A protein surface made of a helix and neighbouring loops, with acidic, basic and amide side chains mixed among nonpolar ones, poses a problem of compensation. Every polar group that a binder covers gives up water and needs a partner in return, while the nonpolar groups need a close fit. Here the surface belongs to a methylated-DNA-[protein]-cysteine S-methyltransferase DNA binding domain-containing protein, and the binder is a nanobody. All structures are modelled, and every verdict on binding is a prediction drawn from them, not a measurement.

Target sequence: MMREPTAFEQRVYDLLNRIPKGKVVTYKEMAHALDCGSAQAIGQALKRNPYAPEVPCHRVIKTDGNIGGYSGETGGAKLRKKLKLLASEGVKFDSGGSLVSQDVVYRFSDES

Starting nanobody: QVQLVETGGGLVQPGGSLRLSCTASGYPIHIFETNWVRQAPGKGLEWLSGITAFSGKTYYVDSVKGRFTISRDNAKNTLYLQMNSLQPDDTAVYFCARKNYGDGGGGFAYWGQGTQVTVSS

Modelled complex:
């Protein structure tokens, strides 16, 4: 049984779908686009995403450029899955988990 | 495999109504934006209406507002277009299409084969 997303979760997931393949956004950019002051609330919505990776929560990274967590985990198999997904999309991180190139950082304002 | 299949087209008199259906397979229809687009004979593609993914907000081109209604039944994995007050210039092949945000463009990644609507006396 799939739980119906909350109104906030719906806004988050609709916004995720706007992130192009081969690009990433930061939590700061997500917060700005949602007019939301809580990166924690955004993170909880991403953790609850039942449609990963089609609804691409893996394309959200920390504001400092670090890959961060995936599905509520910051290490182990889930981090490796996030790295693999992003690598298959052309997005690379160094051994410390930091984004190699700023060229892939996307801003929603660049669409309009 | 992702597929979209349109049905419900046909011949109708001016002023008549039709309801088009678009059934998605291979994914839950509500996780991506889905749209209705038409192509009249010898013309380009015309976007008509869309419904956003999770929030379900609806949008229409001005020329069909008040006459066409988009809706979605997630349990049946189906998108609908209710078309009322049809006129001869609504004659076209009608497509449903899934928005293509993931490839860096604003276009549509997946299309149905279309269904013909003919409005004629």

Residues are numbered sequentially along each chain, not by an antibody scheme.

## Variant 1: S55K

Binder S55, in CDR2, hydrogen-bonds to D14 on the target helix through both backbone and side chain. With lysine in its place, computed binding goes down relative to the start, and no reliable pose emerges. Lysine complements the aspartate's charge, but is probably too long to replace a short hydroxyl contact.

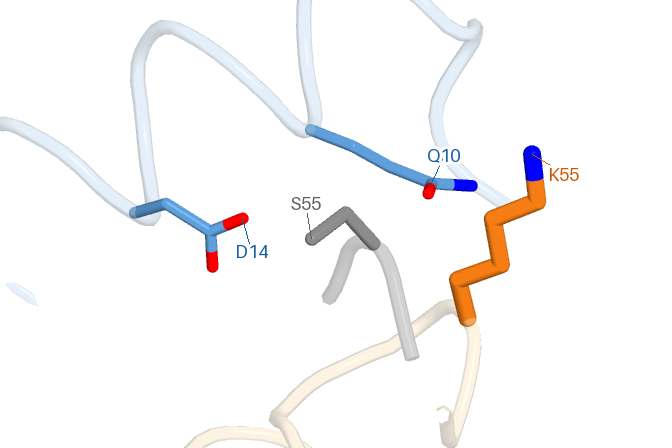
S55K beside target Q10 and D14, with the old side chain gray, the new one orange and target residues blue. The close-ups each come from a single predicted structure, whose polar contacts are dashed; only those that persist from model to model count as bonds in the text.

## Variant 2: S55G

Glycine removes the same serine's side chain, and with it the hydroxyl offered to target D14. The variant comes out behind the start in the prediction, with its placement uncertain. The backbone bond alone may be insufficient, or glycine may loosen the loop.

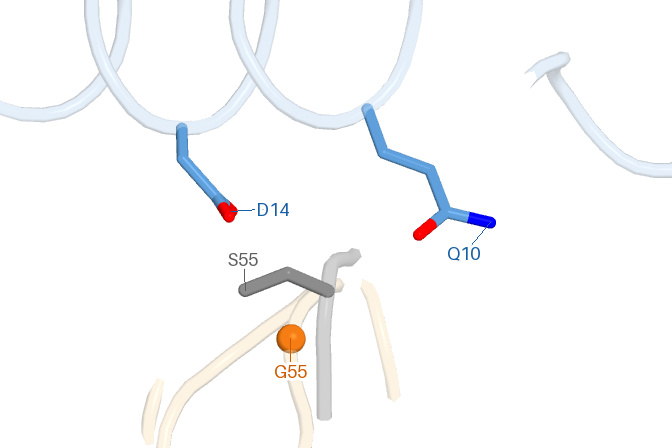
S55G with target Q10 and D14.

## Variant 3: F54V

Valine replaces binder F54, a CDR2 residue that lies against target Q10, Y13, D14, Y51 and V55 and bonds to D14 through its backbone. Computed binding falls, and the complex has no dependable arrangement. A small branched group probably cannot bridge the target's helix and loop as the ring does.

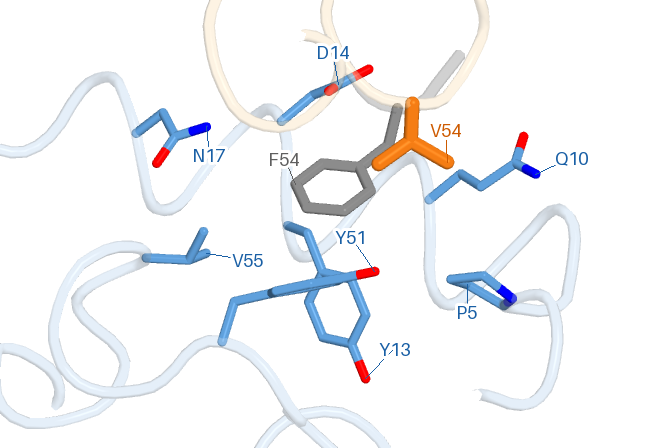
F54V laid onto the earlier pose, among target Q10, Y13, D14, Y51 and V55.

## Variant 4: Y101D

In CDR3, binder Y101 rests on target N17 and R18. Changing it to aspartate puts the design behind in the prediction and leaves its docking unresolved. An acid might seem a natural partner for arginine, but the tyrosine's broad face appears to be worth more.

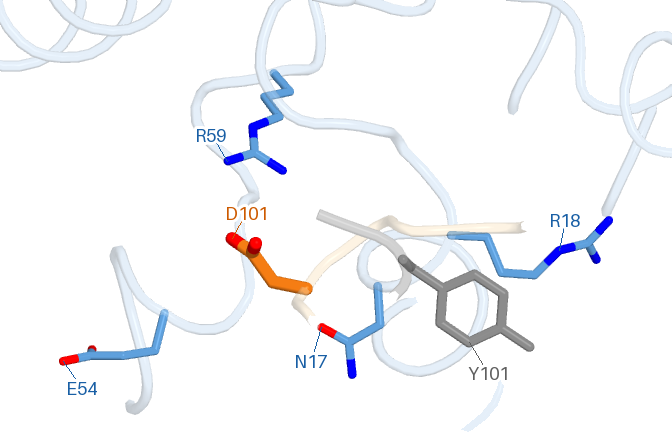
Y101D superimposed on the earlier pose, with target N17, R18, E54 and R59.

## Variant 5: S55R + G102Y + A109Y

These substitutions alter binder S55, the partner of target D14, and the CDR3 residues G102, which bonds backbone to backbone with target K21, and A109, which has no lasting contact. Computed binding drops. With no trustworthy pose, the loss cannot be assigned to any one change, and the start remains the best design so far.

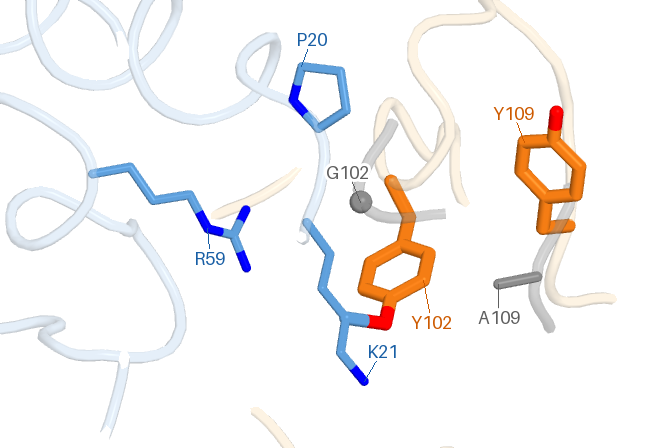
G102Y and A109Y with target P20, K21 and R59.

## Variant 6: I31H

Binder I31, in CDR1, touches target Y51 and makes a backbone hydrogen bond to target N17. Histidine here comes out behind in the prediction, without a settled binding mode. Its flat, polar ring may be a poor substitute for branched hydrocarbon.

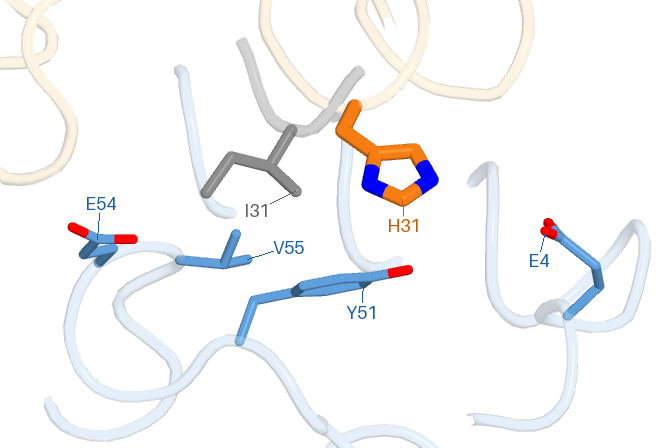
I31H near target E4, Y51, E54 and V55.

## Variant 7: H30F

Phenylalanine replaces binder H30, a CDR1 residue hydrogen-bonded to target Y51. Computed binding is essentially unchanged, and the substitution is not kept. The new ring lies against target M1 and Y51, so nonpolar contact may roughly repay the lost bond.

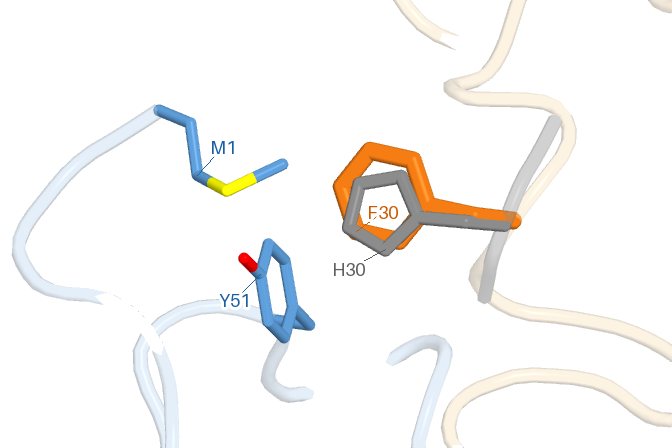
H30F with target M1 and Y51.

## Variant 8: S55T

Threonine adds a methyl group to binder S55 while retaining the hydroxyl that meets target D14. Computed binding goes up sharply, making this the best design so far.

T55 preserves the backbone and side-chain hydrogen bonds to D14 and also nestles against target Q10, R11 and D14. The likely advantage is added packing with no sacrifice of polar pairing, which neither lysine nor glycine offers. Branching close to the backbone may also steady the hydroxyl.

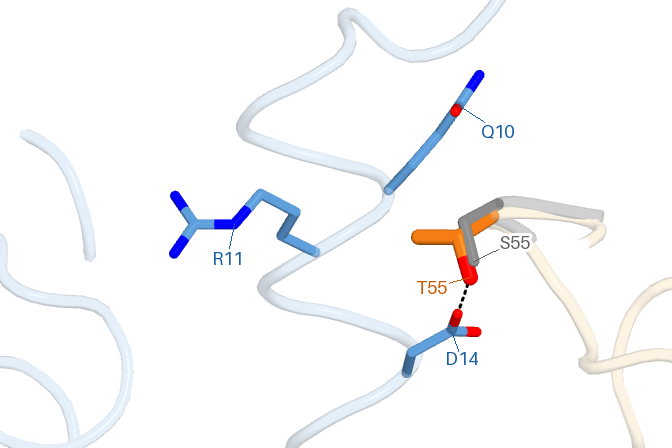
S55T beside target Q10, R11 and D14.

## Variant 9: T52S

On the design carrying T55, serine removes a methyl group from binder T52, a CDR2 residue that only grazes target D14. The variant comes out far behind in the prediction and cannot be placed reliably. So faint a contact does not explain the loss; the methyl may help shape this version of the loop.

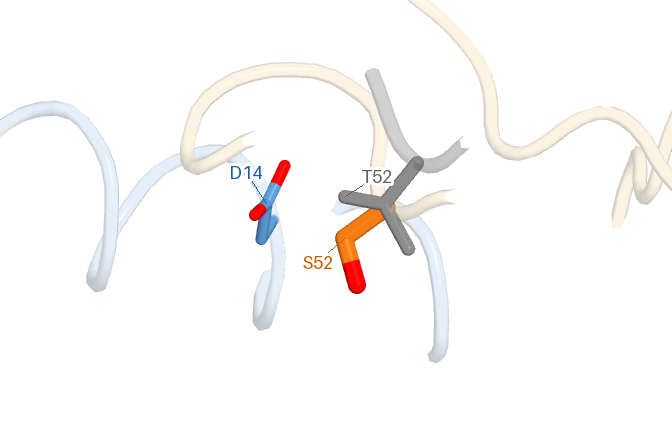
T52S with target D14.

## Variant 10: F32S + F54H + T55S

Binder F32 leans on target N17 and E54, binder F54 spans the helix and loop, and binder T55 holds target D14. Replacing them together sends computed binding steeply down, with no credible pose. The return to serine undoes an earlier gain, but the costs of the two phenylalanine substitutions cannot be separated from it.

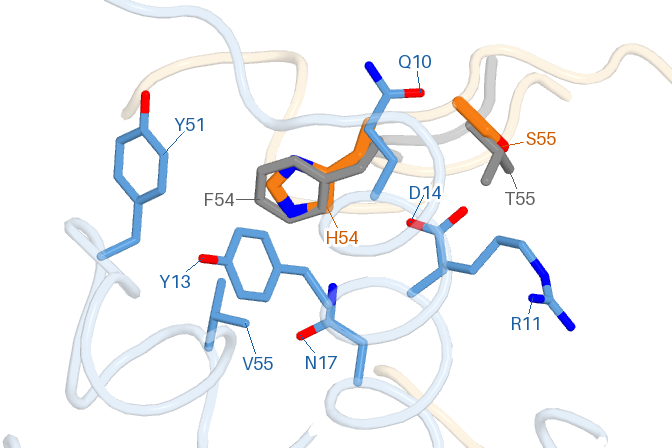
F54H and T55S laid onto the earlier pose, with target Q10, R11, Y13, D14, Y51 and V55.

## Variant 11: P28Y

Tyrosine replaces binder P28, which sits against target Y51 from CDR1. The prediction places this variant behind the best design so far. Y28 finds no stable partner, although binder A53 gains a backbone hydrogen bond to target D14. The bulky ring may simply not fit where proline lies.

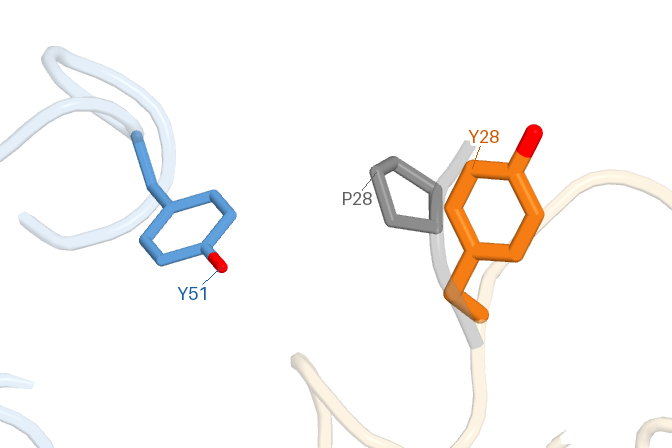
P28Y with target Y51.

## Variant 12: H30F

Binder H30, still bonded to target Y51, again becomes phenylalanine, now alongside T55. The two designs finish about level in the prediction, and histidine stays. F30 contacts Y51, again suggesting that this tyrosine accepts either a hydrogen bond or a neighbouring ring.

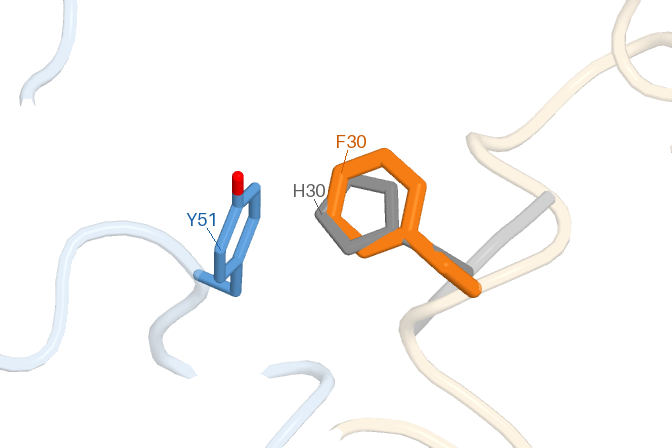
H30F beside target Y51.

## Variant 13: I31V

Valine trims one carbon from binder I31, which now touches target V55 as well as Y51 and retains its backbone bond to target N17. Computed binding goes down by a wide margin, and the pose becomes uncertain. Together with the histidine result, this suggests that the position needs both nonpolar character and isoleucine's reach.

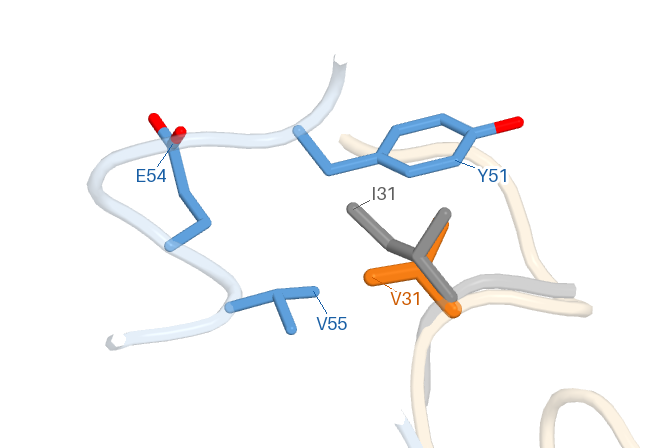
I31V near target Y51, E54 and V55.

## Variant 14: A53G + D103G + G105N

Binder A53, in CDR2, brushes target D14 and N17. In CDR3, D103 skims target K21 and G105 makes no persistent contact. The triple substitution comes out ahead in the prediction and becomes the best design so far.

G53 still brushes D14, neither G103 nor N105 engages the target steadily, and binder F54 now also reaches target P5. Glycine may let the adjacent ring settle more fully, but no single substitution can be credited.

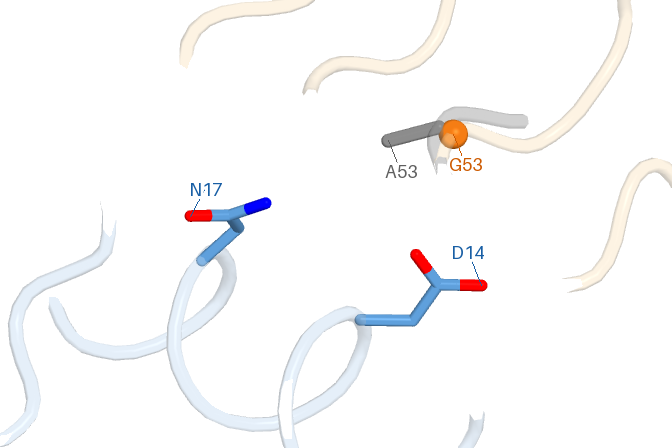
A53G with target D14 and N17.

## Variant 15: P28K + T52S + T55R

In the updated design, binder P28 and T52 lightly touch target Y51 and D14, respectively, while binder T55 bonds to D14 and fits against target Q10 and R11. Computed binding declines when all three change.

K28 has no steady partner. R55 keeps the packing and backbone bond, but loses the side-chain bond to D14 and brings positive charge near target R11, a plausible penalty. Binder H30 loses its bond to target Y51 and binder I31 its contact with target V55, while binder Y101 gains target P20. S52 hydrogen-bonds to D14, so the effect of that serine seems to depend on its surroundings.

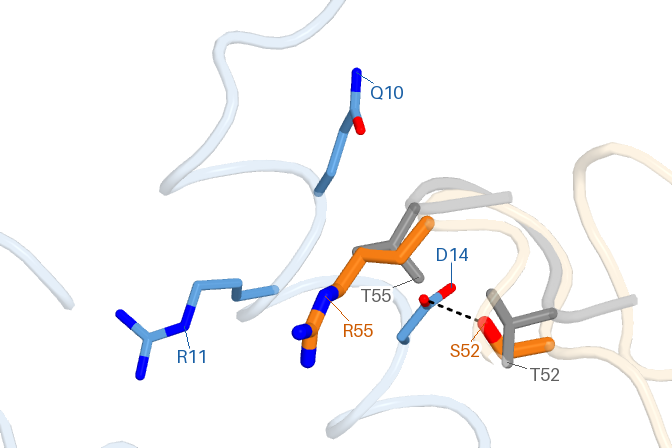
T55R and T52S beside target Q10, R11 and D14.

## Variant 16: F54I

Isoleucine replaces binder F54, whose ring now meets target P5, Q10, Y13, D14, Y51 and V55. The variant falls far behind in the prediction and has no well-defined pose. As with valine, hydrophobicity alone appears insufficient, probably because this surface calls for a long, flat side chain.

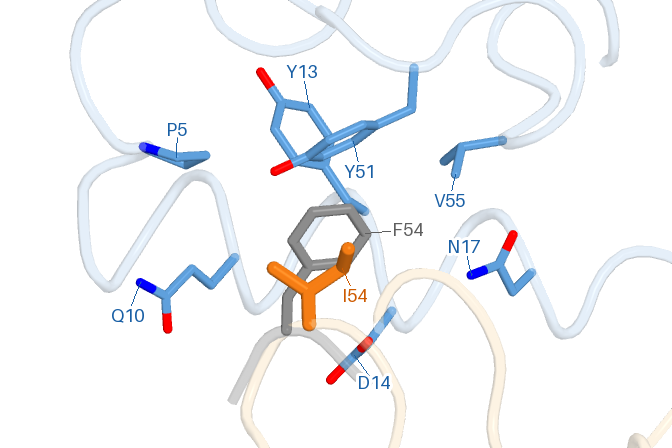
F54I among target P5, Q10, Y13, D14, Y51 and V55.

## Variant 17: N100I

Binder N100, a CDR3 residue without sustained target contact, becomes isoleucine. Computed binding goes up, and the substitution joins the best design so far. I100 has no sustained contact either, so the interface offers no direct explanation. It may influence the conformation of the loop carrying binder Y101.

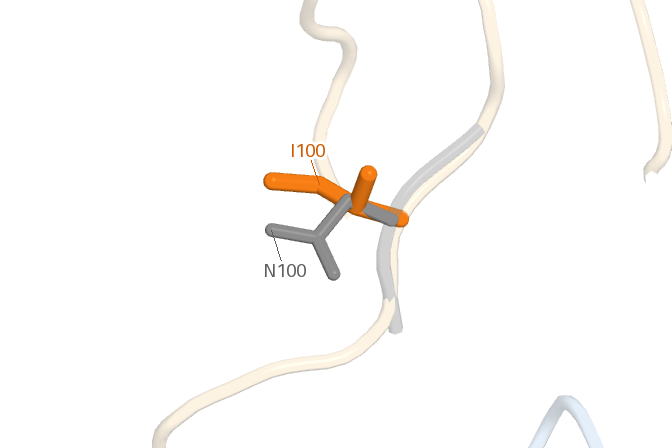
N100I, with no target residue near enough to be drawn.

## Variant 18: P28K + G104S + A109Y

Binder P28 and G104 make glancing contact with target Y51 and E111, respectively, and binder A109 has no regular partner. After these substitutions computed binding holds about steady, and they are not carried forward.

S104 grazes target K23, while K28 and Y109 form no lasting contacts. Binder T52 gains a hydrogen bond to target D14, perhaps offsetting the loss of binder H30's bond to target Y51 and binder I31's contact with target V55.

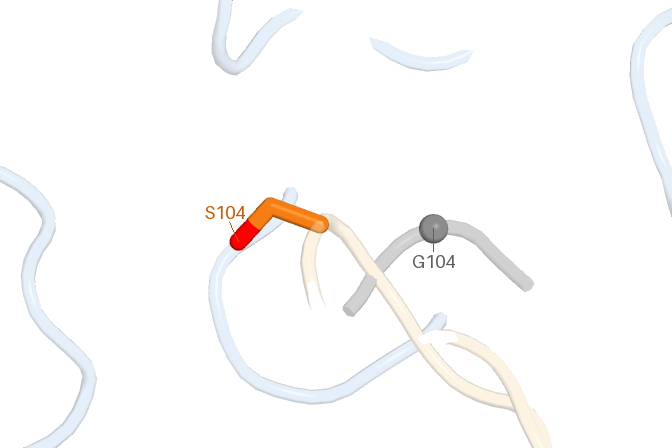
G104S with the old binder laid onto the new pose and no target residue close enough to draw.

## What the target asks of a binder

The best design overall is variant 17, which carries A53G + S55T + N100I + D103G + G105N. It comes out far ahead of the start in the prediction, although its modelled interface is only moderately certain.

Final nanobody: QVQLVETGGGLVQPGGSLRLSCTASGYPIHIFETNWVRQAPGKGLEWLSGITGFTGKTYYVDSVKGRFTISRDNAKNTLYLQMNSLQPDDTAVYFCARKIYGGGNGGFAYWGQGTQVTVSS

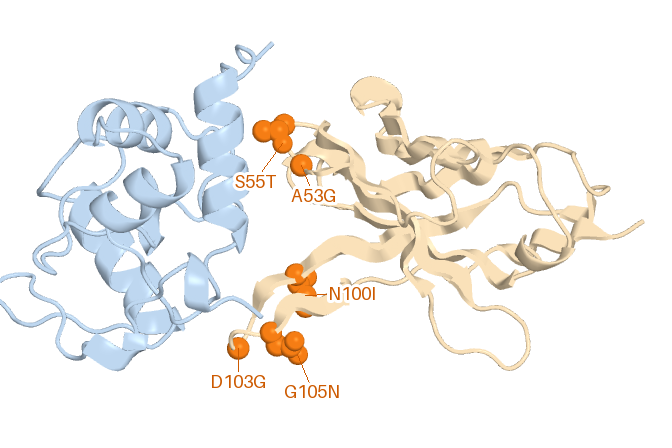
The whole final complex, with the target pale blue, the binder pale orange and side chains that differ from the start as orange spheres.

The predictions favor a CDR2 that combines close packing with hydrogen bonds to target D14. Binder position 54 does best with phenylalanine, which bridges the helix and the loop bearing target Y51 and V55. Position 55 does best with threonine, which supplies both a hydroxyl and a compact packing surface.

In CDR1, the models favor isoleucine at 31 against target Y51 and V55, and accept histidine or phenylalanine at 30. Binder F32 covers target N17 and E54, though its contribution is never isolated. In CDR3, tyrosine at 101 lies against target R18 and E111 in the final model, and isoleucine at 100 helps without steady contact.

The predictions argue against aliphatic replacements at binder position 54, glycine or long cations at 55, aspartate at 101 and tyrosine at 28. An opposite charge nearby on the target is not reason enough to introduce a charged residue. Even conservative trimming calls for caution, since removing one carbon at binder position 31 or 52 can sharply lower computed binding.